Q: What surface does the binder cover on this copper-binding protein from Piscinibacter?

A: A patch made largely of loops, where prolines and isoleucines offer nonpolar footholds among several arginines. The structures and binding outcomes discussed here are all computed, not measured.

Q: The target is: MKRRLLLQSLGTAVAATAMSAGMAEPLPSDPLRGEIVKIDPERGTVELQHEPIPYLRLPGKRTVFRYHHPTVVLRVKAGDRVIFRADRFDGALVVTGPMIPLPR

The starting minibinder is: SLERLRERLLELIDELYDVLEEAKEEGRGDEEEVENGIAFAEGAREQVERENEYRVLYEYFKVFKDLARWYLRRVGDEEIERAFERSFEEIESQ

Modelled complex:
């Protein structure tokens, strides 16, 4: 019996049940690169310059994202290159966690 | 404490950096993904070194955990992944 194949089979069965709706596309946790153009704390939005993001159907350019927690933008500013994560909720594009400024 | 969290997180960031640099040198994984992971580790290190609020530092830990998992899975070494998971659990238990 190949133990690795058996463990993969059990994991695949559980993952297939949990992932059957999203198996073909990148998960929202994928790291994305961008540059902050503008932060609007009054509206809870951040404008990012980014490369194409196919799972959000964004062709790459400048996009305004919402954020729901102030920690998302707490240690970043306009002009920062960042690693971020984003998803779509109820038709809105949302940055879903703190952004990490990259070295220049 | 803040100092202990920073110290542990810096150790993990440095370890992730080393794993990704080795993968790059050996040509393992996707080159662009590996280079982005190295840049992520460098940026995370700078933020963690200067962060003085425990709550914000813990937010950095949570982001680091999720992204480290992503990068490590893509260069693939199950023993290394498990070692990171143990370290994450140790930090979370404090």
């Amino acid at each position: 019996m190949k133990r690795r194949l058996l463990l993969q089979s059990l994991g695949t069965a559980v993952a297939a049940t949990a992932m059957s709706a999203g198996m073909a596309e990148p998960l929202p946790s994928d790291p994305l690169r961008g540059e902050i153009v503008k932060i609007d704390p009054e509206r809870g939005t951040v404008e990012l310059q980014h490369e194409p993001i196919p799972y959000l159907r964004l062709p790459g350019k400048r996009t305004v994202f919402r954020y729901h927690h102030p920690t998302v933008v707490l240690r970043v500013k306009a002009g920062d290159r960042v690693i971020f994560r984003a998803d779509r909720f109820d038709g809105a594009l949302v940055v879903t966690g703190p952004m990490i400024p990259l070295p220049r | 404490s803040l100092e202990r969290l920073r110290e542990r997180l810096l150790e993990l960031i440095d370890e992730l950096y080393d794993v990704l640099e080795e993968a790059k040198e050996e040509g393992r994984g996707d080159e662009e993904e590996v280079e982005n992971g190295i840049a992520f580790a460098e940026g995370a290190r700078e933020q963690v070194e200067r962060e003085n609020e425990y709550r914000v530092l813990y937010e950095y830990f949570k982001v680091f955990k999720d992204l480290a998992r992503w990068y490590l899975r893509r260069v693939g070494d199950e023993e290394i992944e498990r070692a990171f998971e143990r370290s994450f659990e140790e930090i979370e238990s404090q």

How do they meet?

A: Through the binder's second and third helices. Its Phe40, Tyr60 and Val63 rest on target Ile100, while Leu67, Trp70 and Tyr71 gather at target Pro31. Binder Glu51 and Asp66 form salt bridges with target Arg75 and Arg85, respectively.

Q: Does mutating the binder with W70M/R86E strengthen its hold?

A: No, predicted binding gets much weaker, and no reliable complex emerges. Trp70, in the third helix, lies against target Asp30 and Pro31 and hydrogen-bonds to Asp30. Methionine lacks both the flat ring and the donor. That seems the likelier cause, since binder Arg86 has no lasting contact.

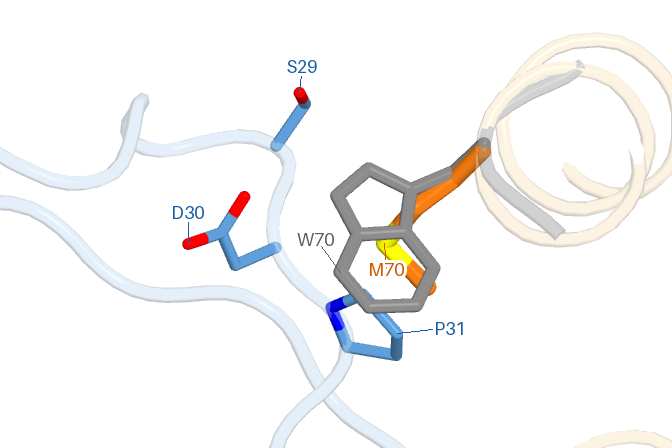
W70M overlaid on the earlier pose near target Asp30 and Pro31, with the old side chain gray, the new one orange and target residues blue. The close-ups each come from a single predicted structure, whose polar contacts are dashed; the description keeps to bonds found in a majority of the models.

Q: Where does E46Q/E51D/Y71M land relative to the running best?

A: Far below it in the predictions, with its placement uncertain. Shortening loop residue Glu51 may break the bridge to target Arg75, and Y71M removes a ring from target Pro31. Binder Glu46 has no regular partner. The effects can't be separated.

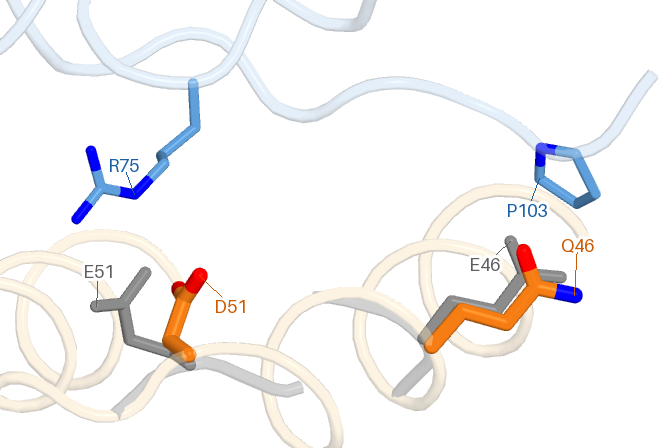
E46Q/E51D on the earlier pose, with target Arg75 and Pro103.

Q: Assess whether L67Y/R74Q damages binding.

A: It does; modelled binding suffers badly, leaving no dependable pose. Leu67 fits against target Pro31 and Arg85, where tyrosine may be too bulky. Binder Arg74 makes no consistent contact.

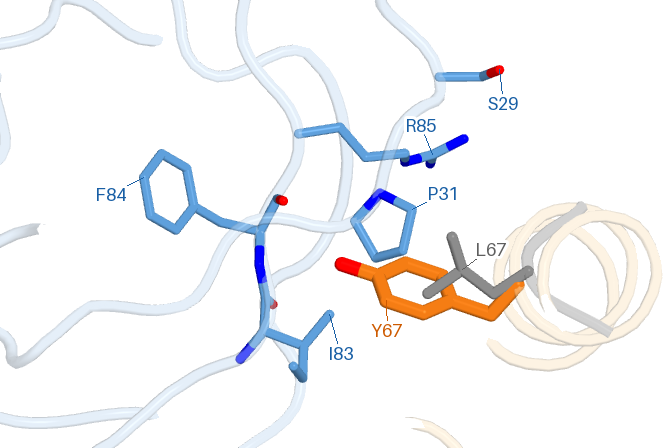
L67Y on the earlier pose, near target Pro31, Ile83 and Arg85.

Q: After K24R/R74Q/S87M, how well does this binder bind?

A: Probably better than before, and this mutant becomes the running best. The three positions, in the first, third and fourth helices, have no stable target contact before or after, so the contacts give no direct explanation. Elsewhere, binder Phe40, Gln47 and Phe64 gain packing on target Ile83, Arg75 and Ile100, respectively. Binder Asn36 loses a hydrogen bond to target Arg33, and Leu67 leaves target Arg85. Since R74Q is tolerated here, L67Y looks responsible for the previous loss.

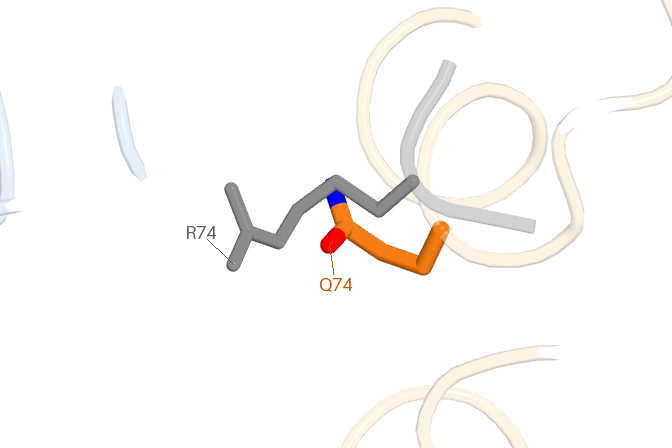
R74Q, with no target residue near enough to draw.

Q: Is A39V/A44H/Q47I deleterious?

A: Yes, strongly so by prediction, with no trustworthy docking. In the second helix, Ala39 grazes target Leu102 and Pro103, Ala44 grazes target Ile100, and Gln47 leans on target Arg75. Burying a polar histidine or losing the glutamine's amide could each be costly.

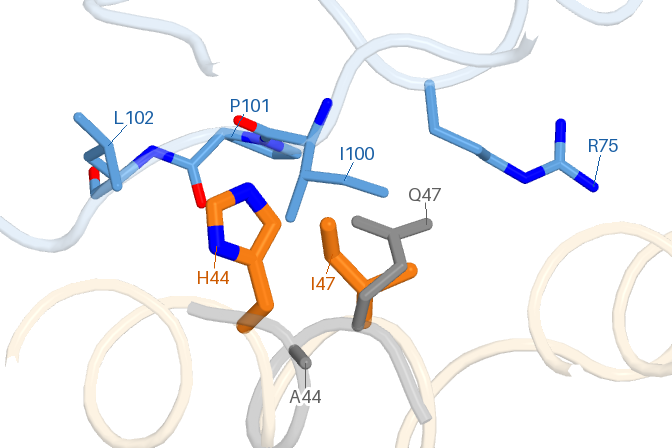
A44H/Q47I on the earlier pose, near target Arg75, Ile100 and Pro101.

Q: Does E32T/E33K/F40Y tighten the binder's grip?

A: No, computed binding falls sharply and the pose is unresolved. Binder Glu32 bridges to target Arg33, and binder Glu33 lies close by, so these mutations remove two acids and add a potentially repulsive lysine. F40Y also brings a hydroxyl to a nonpolar contact with target Ile83 and Ile100.

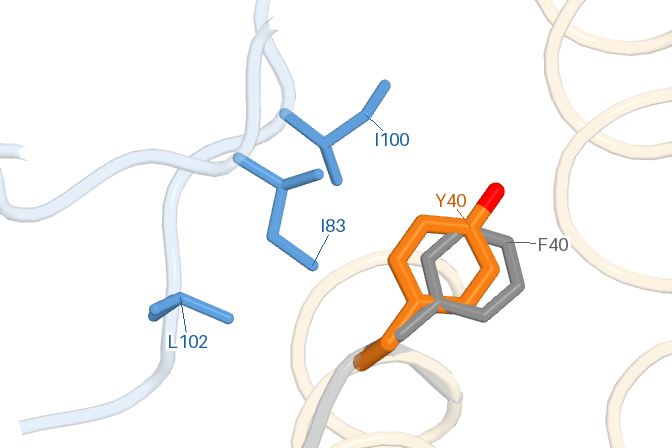
F40Y on the earlier pose, near target Ile83, Ile100 and Leu102.

Q: Where does Q47F/V63L rank against the running best?

A: Far below it, with no convincing predicted complex. Phenylalanine replaces the polar glutamine beside target Arg75, and leucine may overfill the space Val63 occupies against target Pro98 and Ile100.

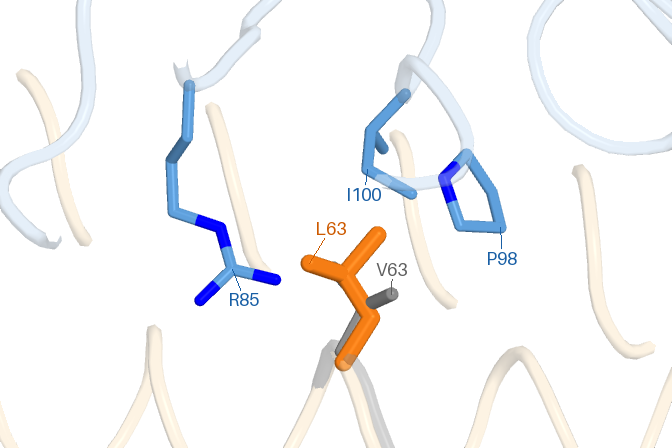
V63L on the earlier pose, near target Arg85, Pro98 and Ile100.

Q: Assess whether R28I/W70M harms binding.

A: It does; binding is expected to suffer greatly, and the binder finds no clear position. Its Arg28 sits in a loop without a fixed partner, while Trp70 again gives up its packing on target Asp30 and Pro31, along with its hydrogen bond.

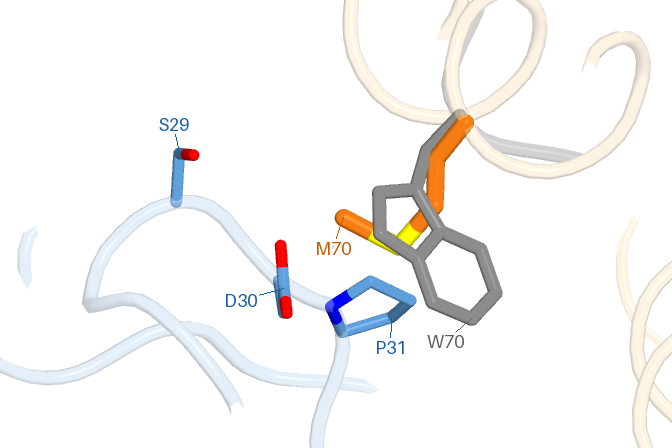
W70M on the earlier pose, beside target Ser29, Asp30 and Pro31.

Q: How well does it bind after R28I/G76A?

A: Probably far less well. Neither loop position holds the target before or after, yet the pose shifts: binder Trp70 loses its hydrogen bond to target Asp30, and Tyr71 leaves target Pro31. Glycine allows backbone angles that alanine resists, so an altered loop is one possibility. R28I may also have contributed to the previous loss.

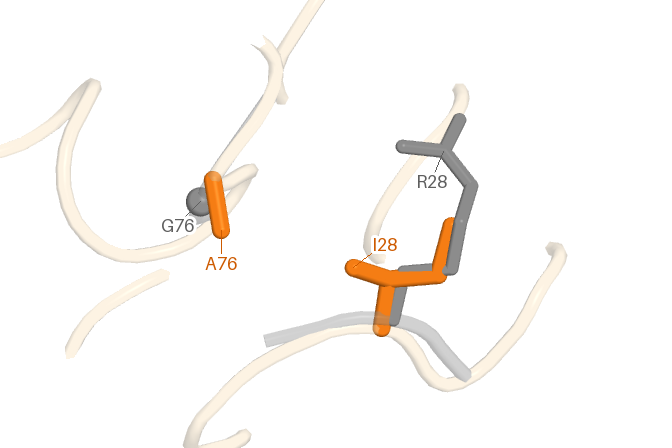
R28I/G76A, with the old binder laid onto the new pose and no target residue within drawing range.

Q: Is A39N/Q47M/Y60F deleterious?

A: Yes, severely in the model, which settles on no pose. Binder Tyr60 packs against target Arg75, Pro98 and Ile100, and Gln47 also meets that arginine. Both replacements strip polar groups from around its charge, while A39N puts an amide near nonpolar target Leu102. Any of these could matter.

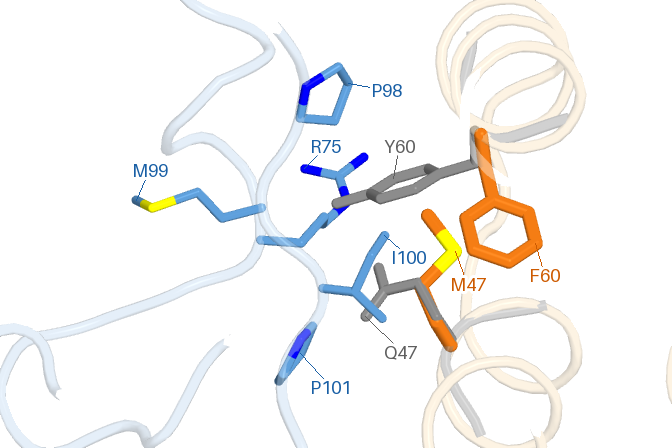
Q47M/Y60F on the earlier pose, near target Arg75, Pro98 and Ile100.

Q: Does N36E/A44I strengthen the hold on the target?

A: Yes, it strengthens predicted binding, and both second-helix mutations join the running best. Asn36 simply rests on target Arg33, whereas the longer, charged Glu36 adds a salt bridge to it and reaches target Ile83. Ile44 packs against target Ile100, which alanine only brushes. Both are plausible gains, though neither is isolated. As the pose shifts, binder Val56 moves from target Leu74 to Thr71, binder Glu32 loses its bridge to Arg33, and Phe40 leaves Ile83.

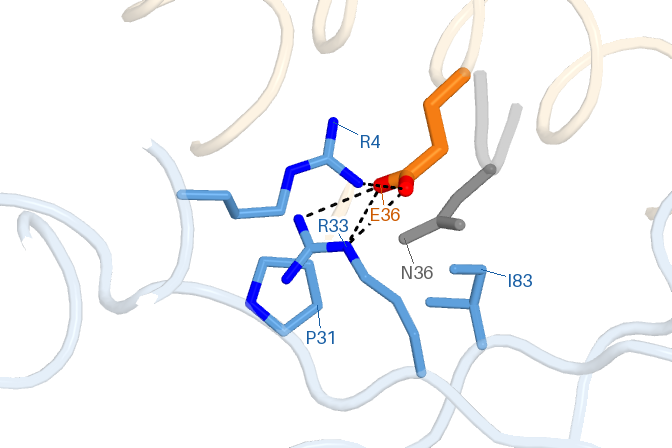
N36E with target Pro31, Arg33 and Ile83.

Q: Where does Q47F/W70M land against the new running best?

A: Far below it, by prediction, without a credible pose. Binder Gln47 now lies against target Arg75 and Pro101, and Trp70 spans the target loop from Pro28 to Pro31. Methionine is unlikely to cover that much surface, though Q47F could share the blame.

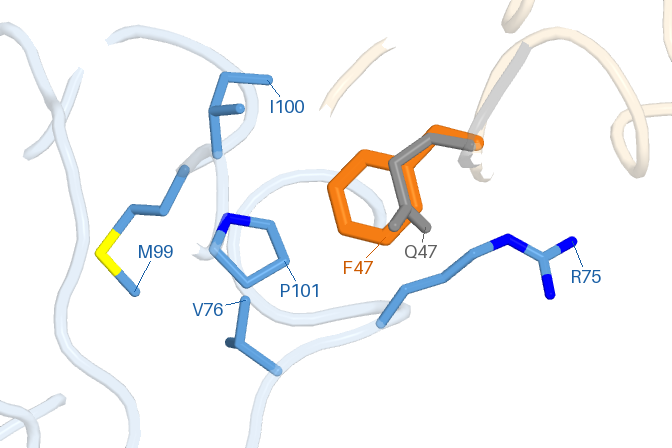
Q47F on the earlier pose, near target Arg75, Ile100 and Pro101.

Q: Assess whether E36Q/E51D/V56A damages binding.

A: It doesn't; predicted binding is stable, and the running best stays. Binder Gln36 keeps the packing on target Arg33 and Ile83 without the salt bridge, Asp51 loses target Arg75, and Ala56 still touches target Thr71. In the shifted pose, binder Glu32 replaces Glu33 in bridging to Arg33, while Leu67 and Tyr71 regain target Arg85 and Pro31. These gains may compensate, suggesting that neither the Glu36 nor the Glu51 bridge is indispensable.

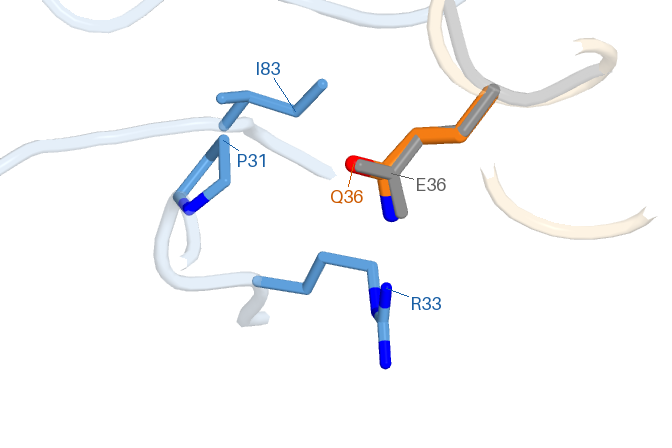
E36Q near target Pro31, Arg33 and Ile83, with the old binder laid onto the new pose.

Q: After E36V/A39V/F40M, how well does it bind?

A: Probably much less well. Binder Val36 loses the salt bridge and only skims target Arg33 and Ile83. Val39 keeps target Pro103, and Met40 touches target Ile83 as well as Ile100, but the pose moves and binder Tyr60 leaves Ile100. Compared with glutamine's result, this hints that reach at position 36 matters more than charge, although the other mutations cloud the comparison.

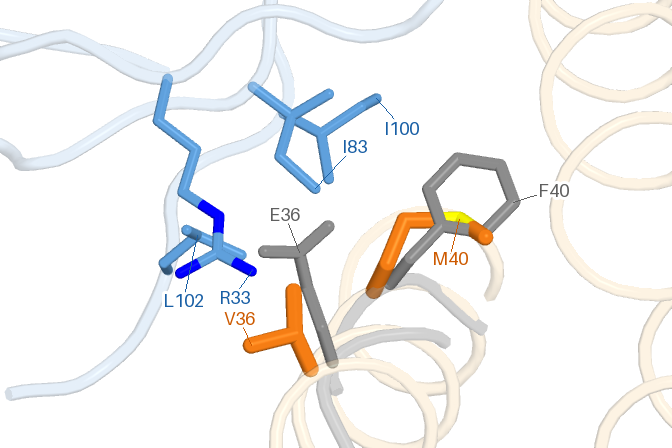
E36V/F40M near target Arg33, Ile83 and Ile100, with the old binder laid onto the new pose.

Q: Is E59M/Y60V/W70N deleterious?

A: Yes, heavily so in the prediction, and no firm arrangement appears. Binder Glu59 contacts target Pro98, Tyr60 covers Pro98 and Ile100, and Trp70 covers the target's Pro28 loop. Shrinking both aromatic residues probably removes much of the third helix's packing.

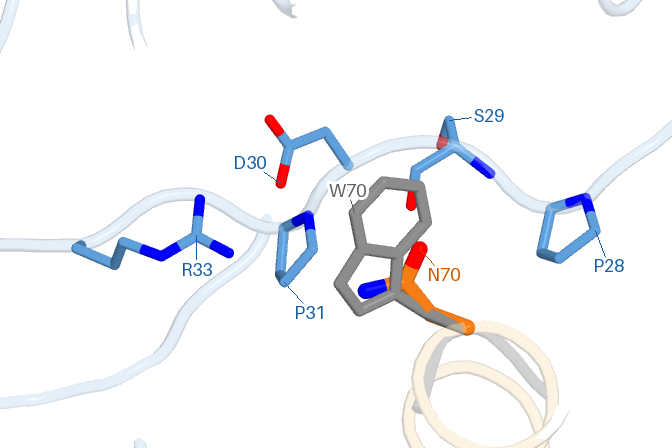
W70N on the earlier pose, beside target Pro28, Asp30 and Pro31.

Q: Does Q47F/G76A strengthen binding?

A: No, modelled binding gets much weaker. Binder Phe47 keeps target Arg75 and Pro101 and adds Ile100, and Val63 gains target Pro98, but Tyr60 loses Ile100 as the pose shifts. The new ring may displace that tyrosine. Ala76 remains clear of the target, though it also appears in an earlier weak mutant.

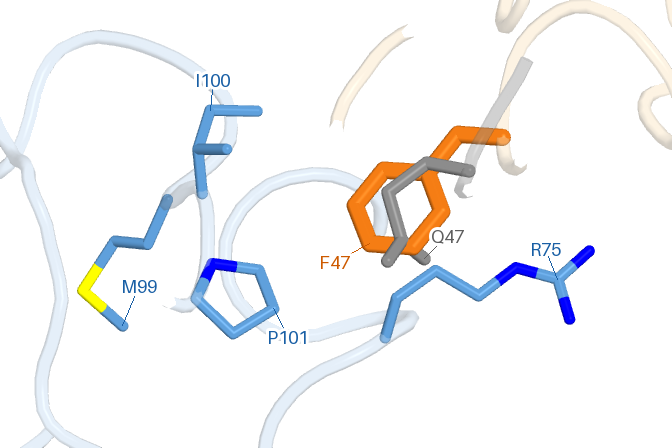
Q47F with target Arg75, Ile100 and Pro101.

Q: Which design is best overall?

A: The one carrying K24R/N36E/A44I/R74Q/S87M, which has a confidently modelled interface and is predicted to bind far better than the start.

Its sequence is: SLERLRERLLELIDELYDVLEEAREEGRGDEEEVEEGIAFAEGIREQVERENEYRVLYEYFKVFKDLARWYLRQVGDEEIERAFERMFEEIESQ

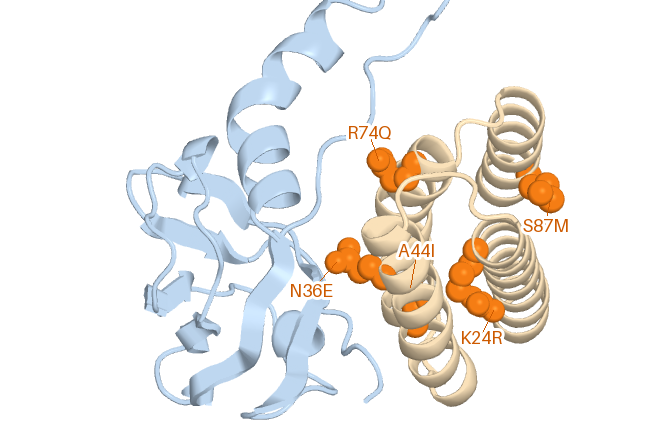
The final complex, with the target pale blue, the binder pale orange and side chains changed from the start as orange spheres.

Q: What does this target want from a binder?

A: The predictions favor nonpolar packing around target Ile100, supplied by binder Phe40, Ile44 and Tyr60, and a broad aromatic, Trp70, over the target loop from Pro28 to Pro31, with Leu67 alongside. They favor a long polar side chain at binder position 36, with acids nearby to meet target Arg33, and glutamine at 47 beside target Arg75. Binder Glu51 and Asp66 supply further salt bridges, though the first appears dispensable.

They disfavor shrinking Trp70 or Tyr60, hydrophobic replacements for Gln47, more bulk at 39, 63 or 67, lysine near target Arg33, and changing the binder's loop residues Arg28 and Gly76. These mutations all come in combinations, so each warning is an inference.